# Designing a nanobody against a DUF2493 domain-containing protein

A lone tryptophan sat on a strand of our target, a DUF2493 domain-containing protein. The site around it took in a helix bearing two histidines, a loop with an arginine, and further strands.

Target sequence: MRVAIIGSRSITMDAYEDMVRFIPRGASEIVSGGAEGADQLAAEYARRASLPLKVFRPDYTRGGKSAPLQRNIQIVRYSDYVLALWDGRSRGTAHVIHHCIQEYTPIHVLIIRDGKLAETLFGQEDGHLLCPSAE

Starting nanobody: QVQLVESGGGLVQSGDSLRLSCTASGRTAFILRMGWYRQAPGKRRELVADIMRRGSAYYADSVKGRFTISRDNTKDTVYLQMNSLKPEDTAVYYCNADDLLRLEEYWGKGTQVTVSS

Modelled complex:
Amino acid sequence: MRVAIIGSRSITMDAYEDMVRFIPRGASEIVSGGAEGADQLAAEYARRASLPLKVFRPDYTRGGKSAPLQRNIQIVRYSDYVLALWDGRSRGTAHVIHHCIQEYTPIHVLIIRDGKLAETLFGQEDGHLLCPSAE
Amino acid sequence: QVQLVESGGGLVQSGDSLRLSCTASGRTAFILRMGWYRQAPGKRRELVADIMRRGSAYYADSVKGRFTISRDNTKDTVYLQMNSLKPEDTAVYYCNADDLLRLEEYWGKGTQVTVSS
């Protein structure tokens, strides 16, 4: 299972132990955007768990100003599951969540407030909210 | 596709309380964050407070301890209880929400809050 760990640049290592509890047992590869914040937690987990790390970086020579958004789509399409660490406001993370909804990619959203897990969304229990026909 | 309607603004004296409400209507299923911004004359619009779908809240430092945000998902309504109001709280207060299904941001028309000394 290819697990993307992505999120807001404001996320710090204070959220690491909370994050680990939500990583699927069947994870065989960690996927990251290579940025600061949540992407650093992805790299640290891959290192500690001795898992491969796949990094998708923006290609500004081909994508220009839209390169980070194009990179986010690559992450969603490559991954079997997405774990998003979100401050509730960052637009890059909102874009990843949006594309998971559009492409029916399994996602778990961890809302991080003040460095700690505050709530979870779109997990197994909330999976119906990602389906356009579920409401 | 989503409309936000605020109510509860007004003119009050320093030390008074007000309660703002904002009701979302339309396709609200993917509205995860709702909140309040304010803009005083000559200043930038600033975040006051927001609240996630299950109730986790954020407050700007200038309002911590005085303001409380809450949310009723059965009514798609967010509330801002504003206690111990000060003249510097005078602003237009805007309801705001994000829709992740369409990746769109919605704003209310705003409600005036005026705090006299």
């Amino acid at each position: 299972m290819r697990v993307a760990i992505i999120g807001s640049r404001s996320i710090t290592m204070d959220a690491y132990e909370d994050m680990v509890r939500f990583i699927p047992r069947g994870a065989s590869e960690i996927v990251s955007g290579g940025a600061e914040g949540a992407d650093q937690l992805a790299a640290e987990y891959a290192r500690r768990a001795s898992l491969p790390l796949k990094v998708f970086r923006p290609d500004y020579t081909r994508g220009g100003k839209s390169a980070p958004l194009q990179r986010n789509i690559q992450i969603v399409r490559y991954s079997d599951y997405v774990l998003a660490l979100w401050d509730g406001r960052s637009r890059g993370t909102a874009h990843v969540i949006h594309h998971c909804i559009q492409e029916y990619t399994p996602i778990h959203v961890l809302i991080i407030r003040d460095g700690k897990l505050a709530e979870t969304l779109f997990g197994q229990e909330d999976g119906h909210l990602l389906c356009p026909s579920a409401e | 596709q989503v409309q936000l309607v605020e109510s509860g603004g007004g003119l009050v004296q320093s030390g008074d309380s007000l309660r703002l409400s904002c009701t979302a209507s339309g396709r609200t299923a993917f509205i995860l964050r709702m909140g309040w911004y304010r803009q005083a004359p000559g200043k930038r619009r600033e975040l006051v407070a927001d609240i996630m779908r299950r109730g986790s809240a954020y407050y700007a430092d200038s309002v911590k301890g005085r303001f409380t945000i809450s949310r009723d998902n059965t009514k798609d309504t967010v509330y801002l209880q504003m206690n111990s109001l000060k003249p510097e709280d005078t602003a237009v207060y805007y309801c705001n929400a994000d829709d992740l299904l369409r990746l769109e941001e919605y704003w209310g028309k705003g409600t005036q809050v005026t705090v006299s000394s």

Both the structures and the effects on binding came from computer models, and nothing was measured. Numbering runs sequentially along each chain, not by an antibody scheme, and every swap was in the binder.

1. We begin with F30M and L100W. In CDR1, Phe30 had rested against target Ile101, Phe122 and Leu129. In CDR3, Leu100 had touched target Trp86, Ala94 and Ile97, with a backbone hydrogen bond to His98. Predicted binding was sharply reduced, and no reliable pose emerged. Tryptophan may have been too bulky beside the helix.

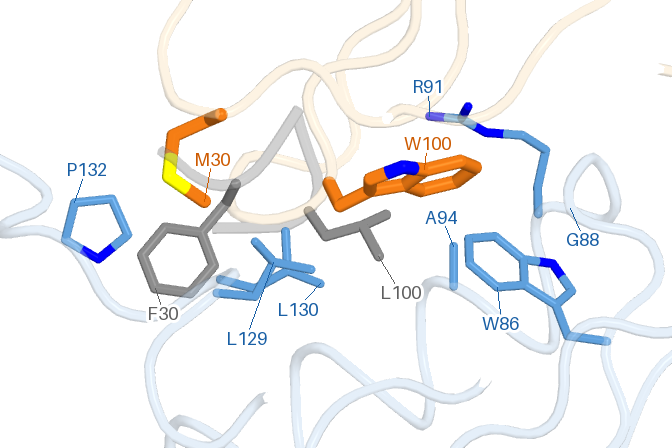
L100W and F30M are shown near target Trp86, Ala94 and Leu129, with old side chains gray, new ones orange and target residues blue. The close-ups each come from a single predicted structure, whose polar contacts are dashed; the text counts only contacts that most of the models share.

2. The next mutant changed the same two hydrophobic contacts of the starting design, through F30I and L100E. Predicted binding was again greatly reduced, with no dependable pose. Burying glutamate's charge among nonpolar side chains was a plausible cost, though losing the phenylalanine could also have mattered.

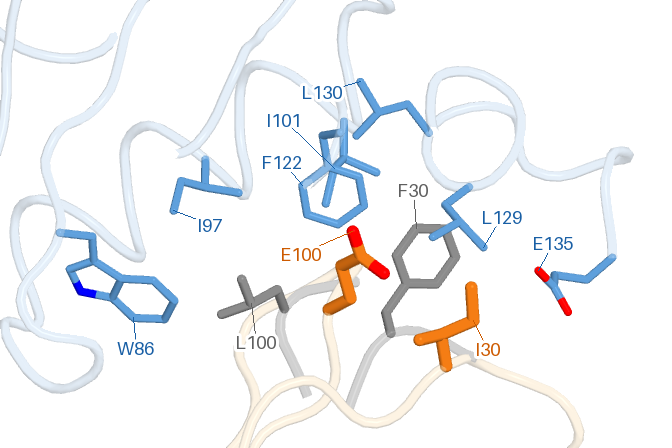
L100E and F30I are overlaid on the earlier pose, near target Trp86, Ile97 and Phe122.

3. L100F revisited that helix-facing leucine, while R53A shortened a CDR2 arginine that had grazed target Glu119 and Leu121. The pair reduced predicted binding severely and left the binder's placement uncertain. A second setback with a ring at position 100 suggested limited room there.

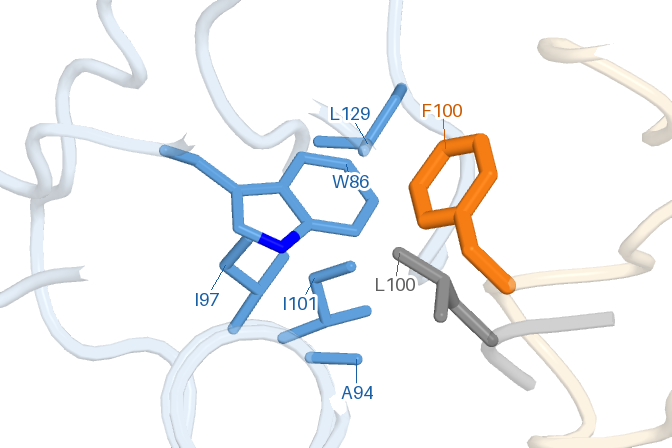
L100F is shown with target Trp86, Ala94 and Ile97.

4. A29M changed a CDR1 residue with no lasting target contact, and Y58G removed a CDR2 ring that had brushed target Arg89 and Arg113. Predicted binding improved, making this the running best. Neither position gained contacts, so the interface offered no clear explanation.

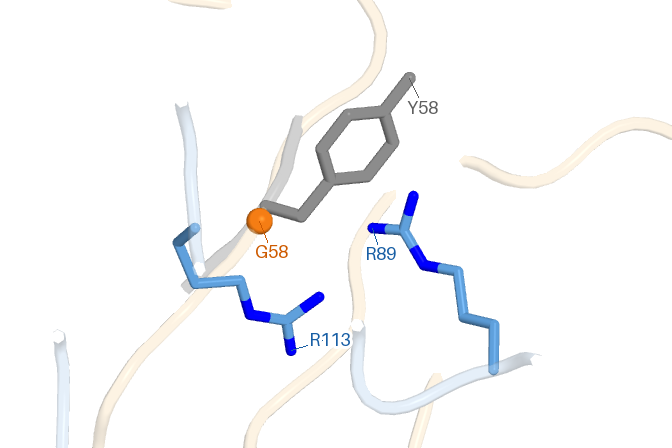
Y58G is shown beside target Arg89 and Arg113.

5. Then came R54G and L103G. Arg54 in CDR2 had lain against target Glu119 and Leu121, and Leu103 in CDR3 against Ala94, His95 and His98 of the target helix. Predicted binding was reduced. Gly54 kept a backbone hydrogen bond to Glu119 and Gly103 made one to His98, but both side chains' packing was gone. Uncovering the helix was a likely cost, despite a few contacts gained elsewhere.

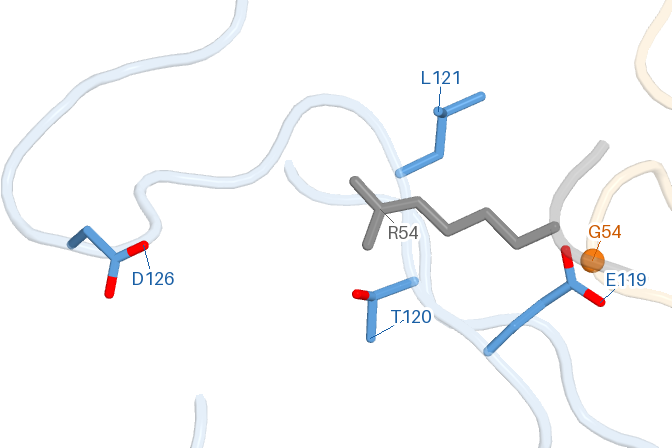
R54G is shown with target Glu119, Leu121 and Asp126.

6. S56M was paired with L101H. Ser56 in CDR2 had touched target Ala118 and hydrogen-bonded to Glu119 through both backbone and side chain. The binder's Leu101, in CDR3, had touched target Pro132 and made backbone bonds to His98 and Gln102. Predicted binding was greatly reduced, and the pose became unreliable. Losing serine's small hydrogen-bonding side chain may have contributed.

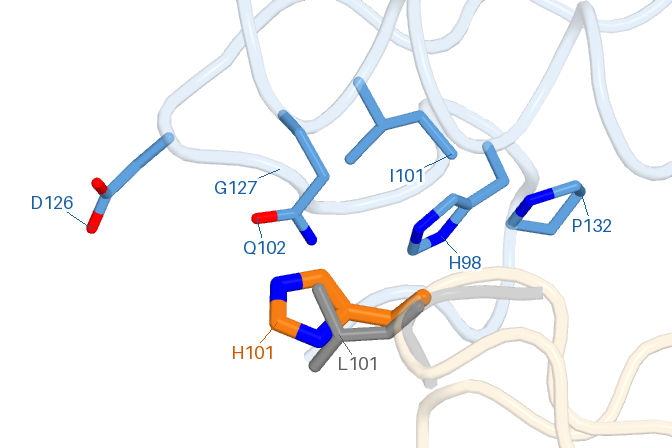
L101H is shown near target His98, Gln102 and Pro132.

7. S56E replaced the same serine, and G58P the glycine lying lightly against target Arg89 and Arg113. The result was a large reduction in predicted binding, without a trustworthy pose. Glutamate might have repelled target Glu119, and proline might have strained the backbone.

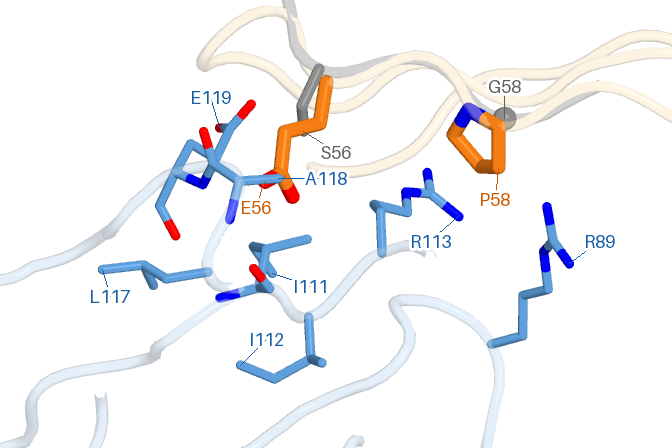
S56E and G58P are overlaid on the earlier pose, near target Arg89, Arg113 and Glu119.

8. R33Y altered a CDR1 arginine that had skimmed target Gly88 and Arg89, while L101M replaced the leucine beside target His98, Gln102 and Pro132. Predicted binding was strongly reduced. With no settled pose, the cause stayed unclear, although both mutants lacking the binder's Leu101 had fared badly.

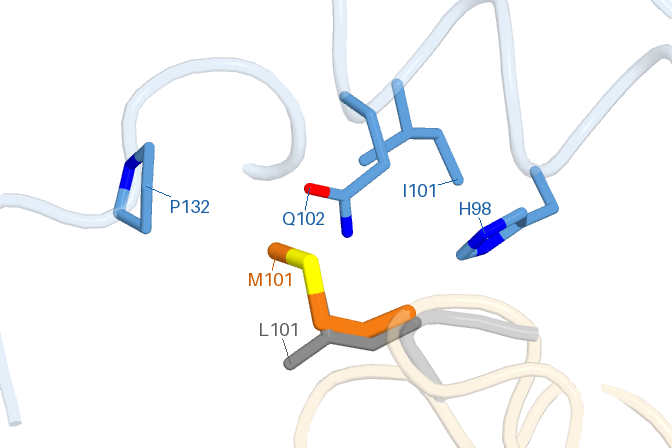
L101M is shown with target His98, Gln102 and Pro132.

9. F30Y and R33T both lay in CDR1. In the running best, Phe30 had contacted target Ile101, Leu129 and Leu130, while Arg33 only just reached the Gly88 loop. This mutant had reduced predicted binding. Yet Tyr30 gained a hydrogen bond to the target backbone at Leu129, and Thr33 one at Gly88. Perhaps those bonds did not repay the cost of stripping water from the hydroxyls.

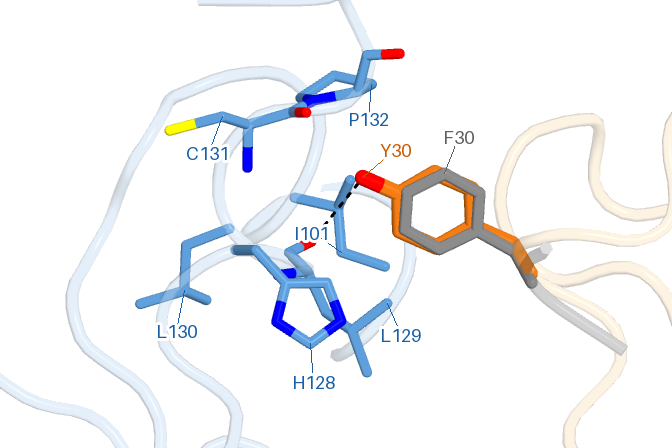
F30Y is shown among target Ile101, Leu129 and Pro132.

10. Next were L32I and M52L. Leu32 in CDR1 had leaned on target Leu121 and Phe122, and Met52 in CDR2 had stretched across Trp86, Gly88, Ile111, Arg113 and Glu119. Predicted binding was heavily reduced, and no convincing pose remained. Both swaps preserved hydrophobicity, so shape was the likelier problem.

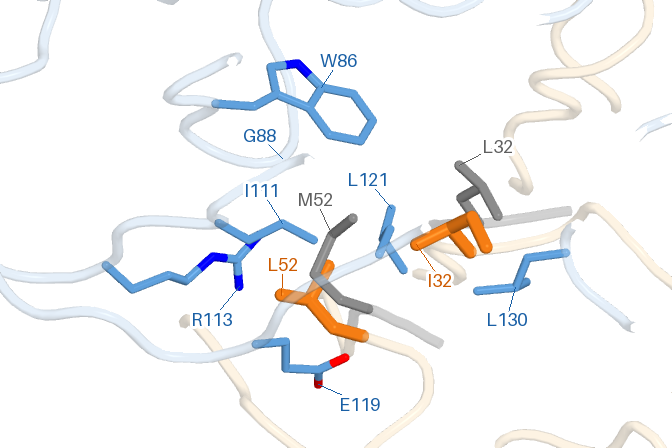
M52L and L32I are shown with target Trp86, Ile111 and Leu121.

11. L100I and L103F changed two CDR3 leucines on the target helix, the first against Ala94 and Ile97, the second against Ala94, His95 and His98. Predicted binding improved, and both swaps joined the running best. Those contacts survived, while Ile100 added packing against target His98 and Ile101, and Phe103 reached Arg91. Together they probably covered the helix more fully.

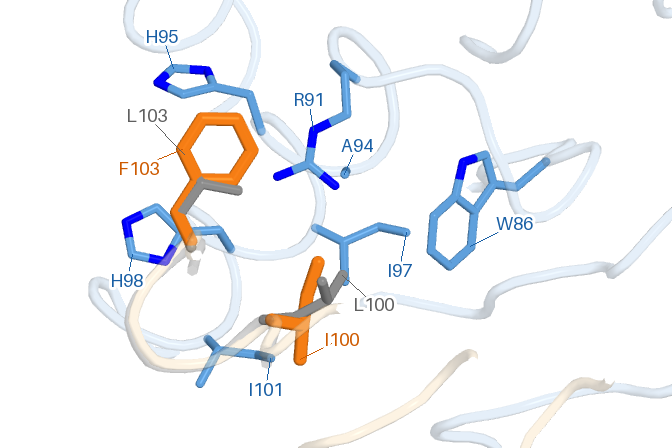
L100I and L103F are shown against target Arg91, Ala94, His98 and Ile101.

12. This mutant combined R54G in CDR2 with D98L and R102G in CDR3. Arg54 had touched target Glu119 and Leu121 and formed salt bridges with Glu125 and Asp126. The binder's Asp98 had paired with target Arg91, and its Arg102 had grazed target His98. Predicted binding was improved, and all three were carried forward. The binder's Leu98 and Leu32 now both met target Trp86, while Gly54 kept its backbone bond. Covering the tryptophan, along with new hydrogen bonds to target Gly88 and Arg113, may have outweighed the lost salt bridges and packing. Since R54G also appeared in the fifth mutant, suspicion there shifted toward L103G.

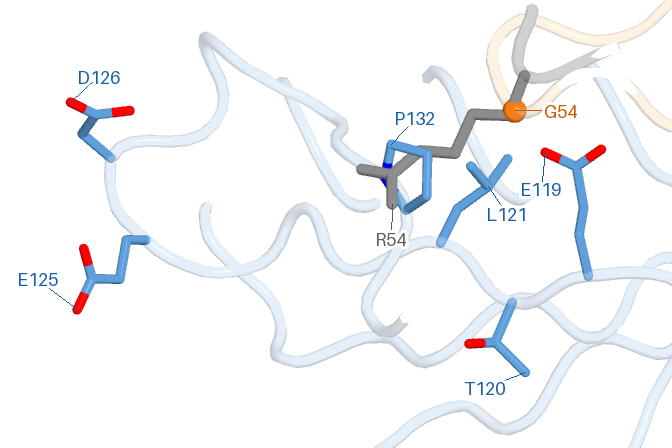
R54G is shown near target Glu119, Glu125 and Asp126.

13. M52F enlarged the CDR2 methionine, by now resting on target Trp86 and Ile111, and F103T removed the CDR3 ring from the target helix. Predicted binding was steeply reduced, leaving no credible pose. Crowding at position 52, lost coverage at 103, or both could have been responsible.

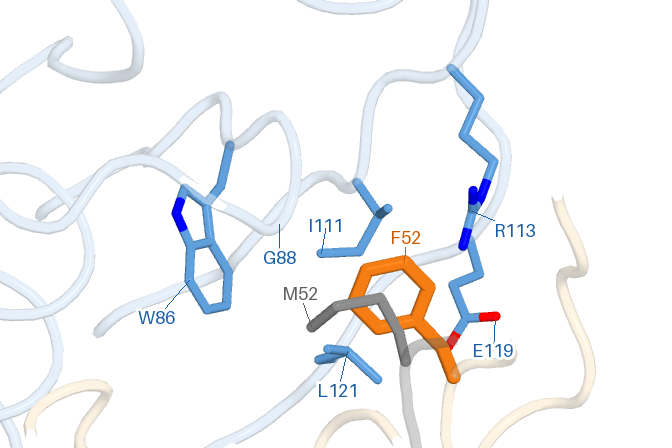
M52F is shown with target Trp86, Ile111 and Glu119.

14. M52I changed that methionine again, alongside R53I, whose arginine had scarcely reached target Glu119. Improved predicted binding made this the running best. Ile52 sat against target Ile111 and Glu119, and Ile53 against Leu121. Isoleucine favors an extended backbone and may have suited these strands, though neither swap was tested alone.

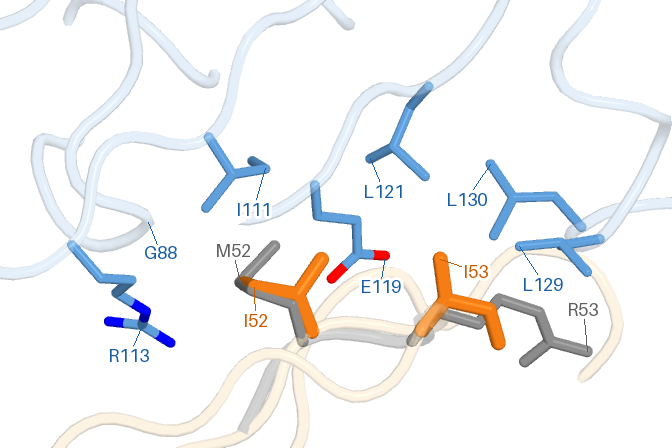
M52I and R53I are shown beside target Ile111, Glu119 and Leu121.

15. S56V and A57E were neighbours in CDR2. Ser56 had hydrogen-bonded to target Arg113 and Glu119, and Ala57 had brushed Arg113. Predicted binding was reduced, so neither was kept. Val56 still touched target Ala118 and Glu119 but made none of serine's hydrogen bonds. A new backbone bond from Glu57 to Arg113 apparently did not compensate.

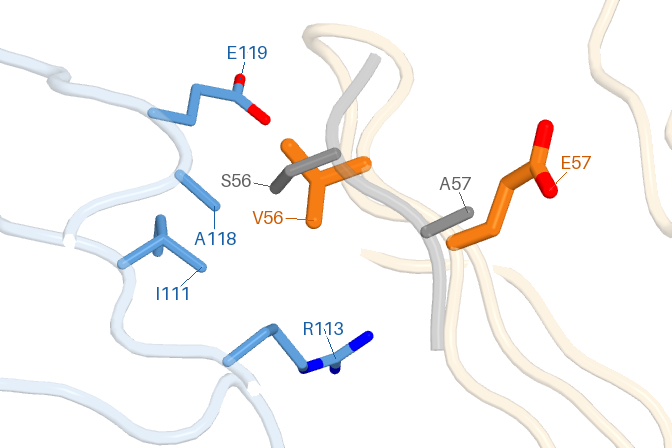
S56V and A57E are shown with target Arg113, Ala118 and Glu119.

The best design overall was therefore the fourteenth mutant, with predicted binding greatly improved over the start and a confidently modelled interface. It carried A29M, M52I, R53I, R54G, Y58G, D98L, L100I, R102G and L103F.

Final nanobody: QVQLVESGGGLVQSGDSLRLSCTASGRTMFILRMGWYRQAPGKRRELVADIIIGGSAGYADSVKGRFTISRDNTKDTVYLQMNSLKPEDTAVYYCNALDILGFEEYWGKGTQVTVSS

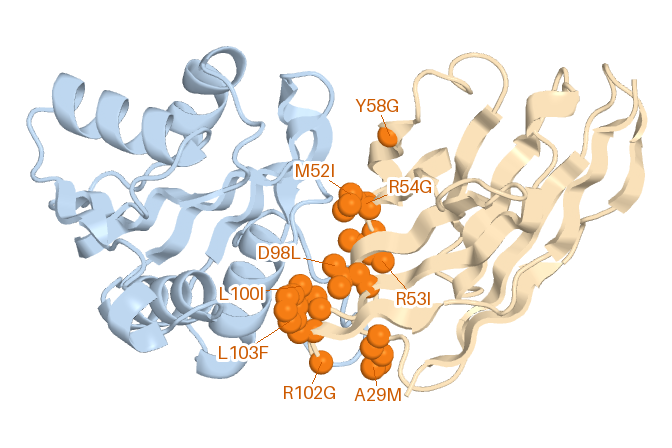
The final complex is shown with the target pale blue, the binder pale orange and the changed side chains as orange spheres.

So what did this target want? In CDR3, the predictions favored fitted hydrophobic side chains: Leu98 on the target's Trp86, and Ile100 and Phe103 along its helix, with Leu101 supplying backbone bonds. In CDR2, they favored isoleucines at 52 and 53, backbone bonds from positions 54 to 56 to target Glu119, and serine's small hydroxyl at 56. Phe30 and Leu32 stayed nonpolar in CDR1. The binder's Asp50 and Glu105 paired with target arginines, though neither was varied.

Because swaps always came together, the cautions remained inferences. The predictions leaned against a ring or a negative charge at 100, a small residue at 103, leucine or phenylalanine at 52, and replacing the binder's Phe30, Ser56 or Leu101.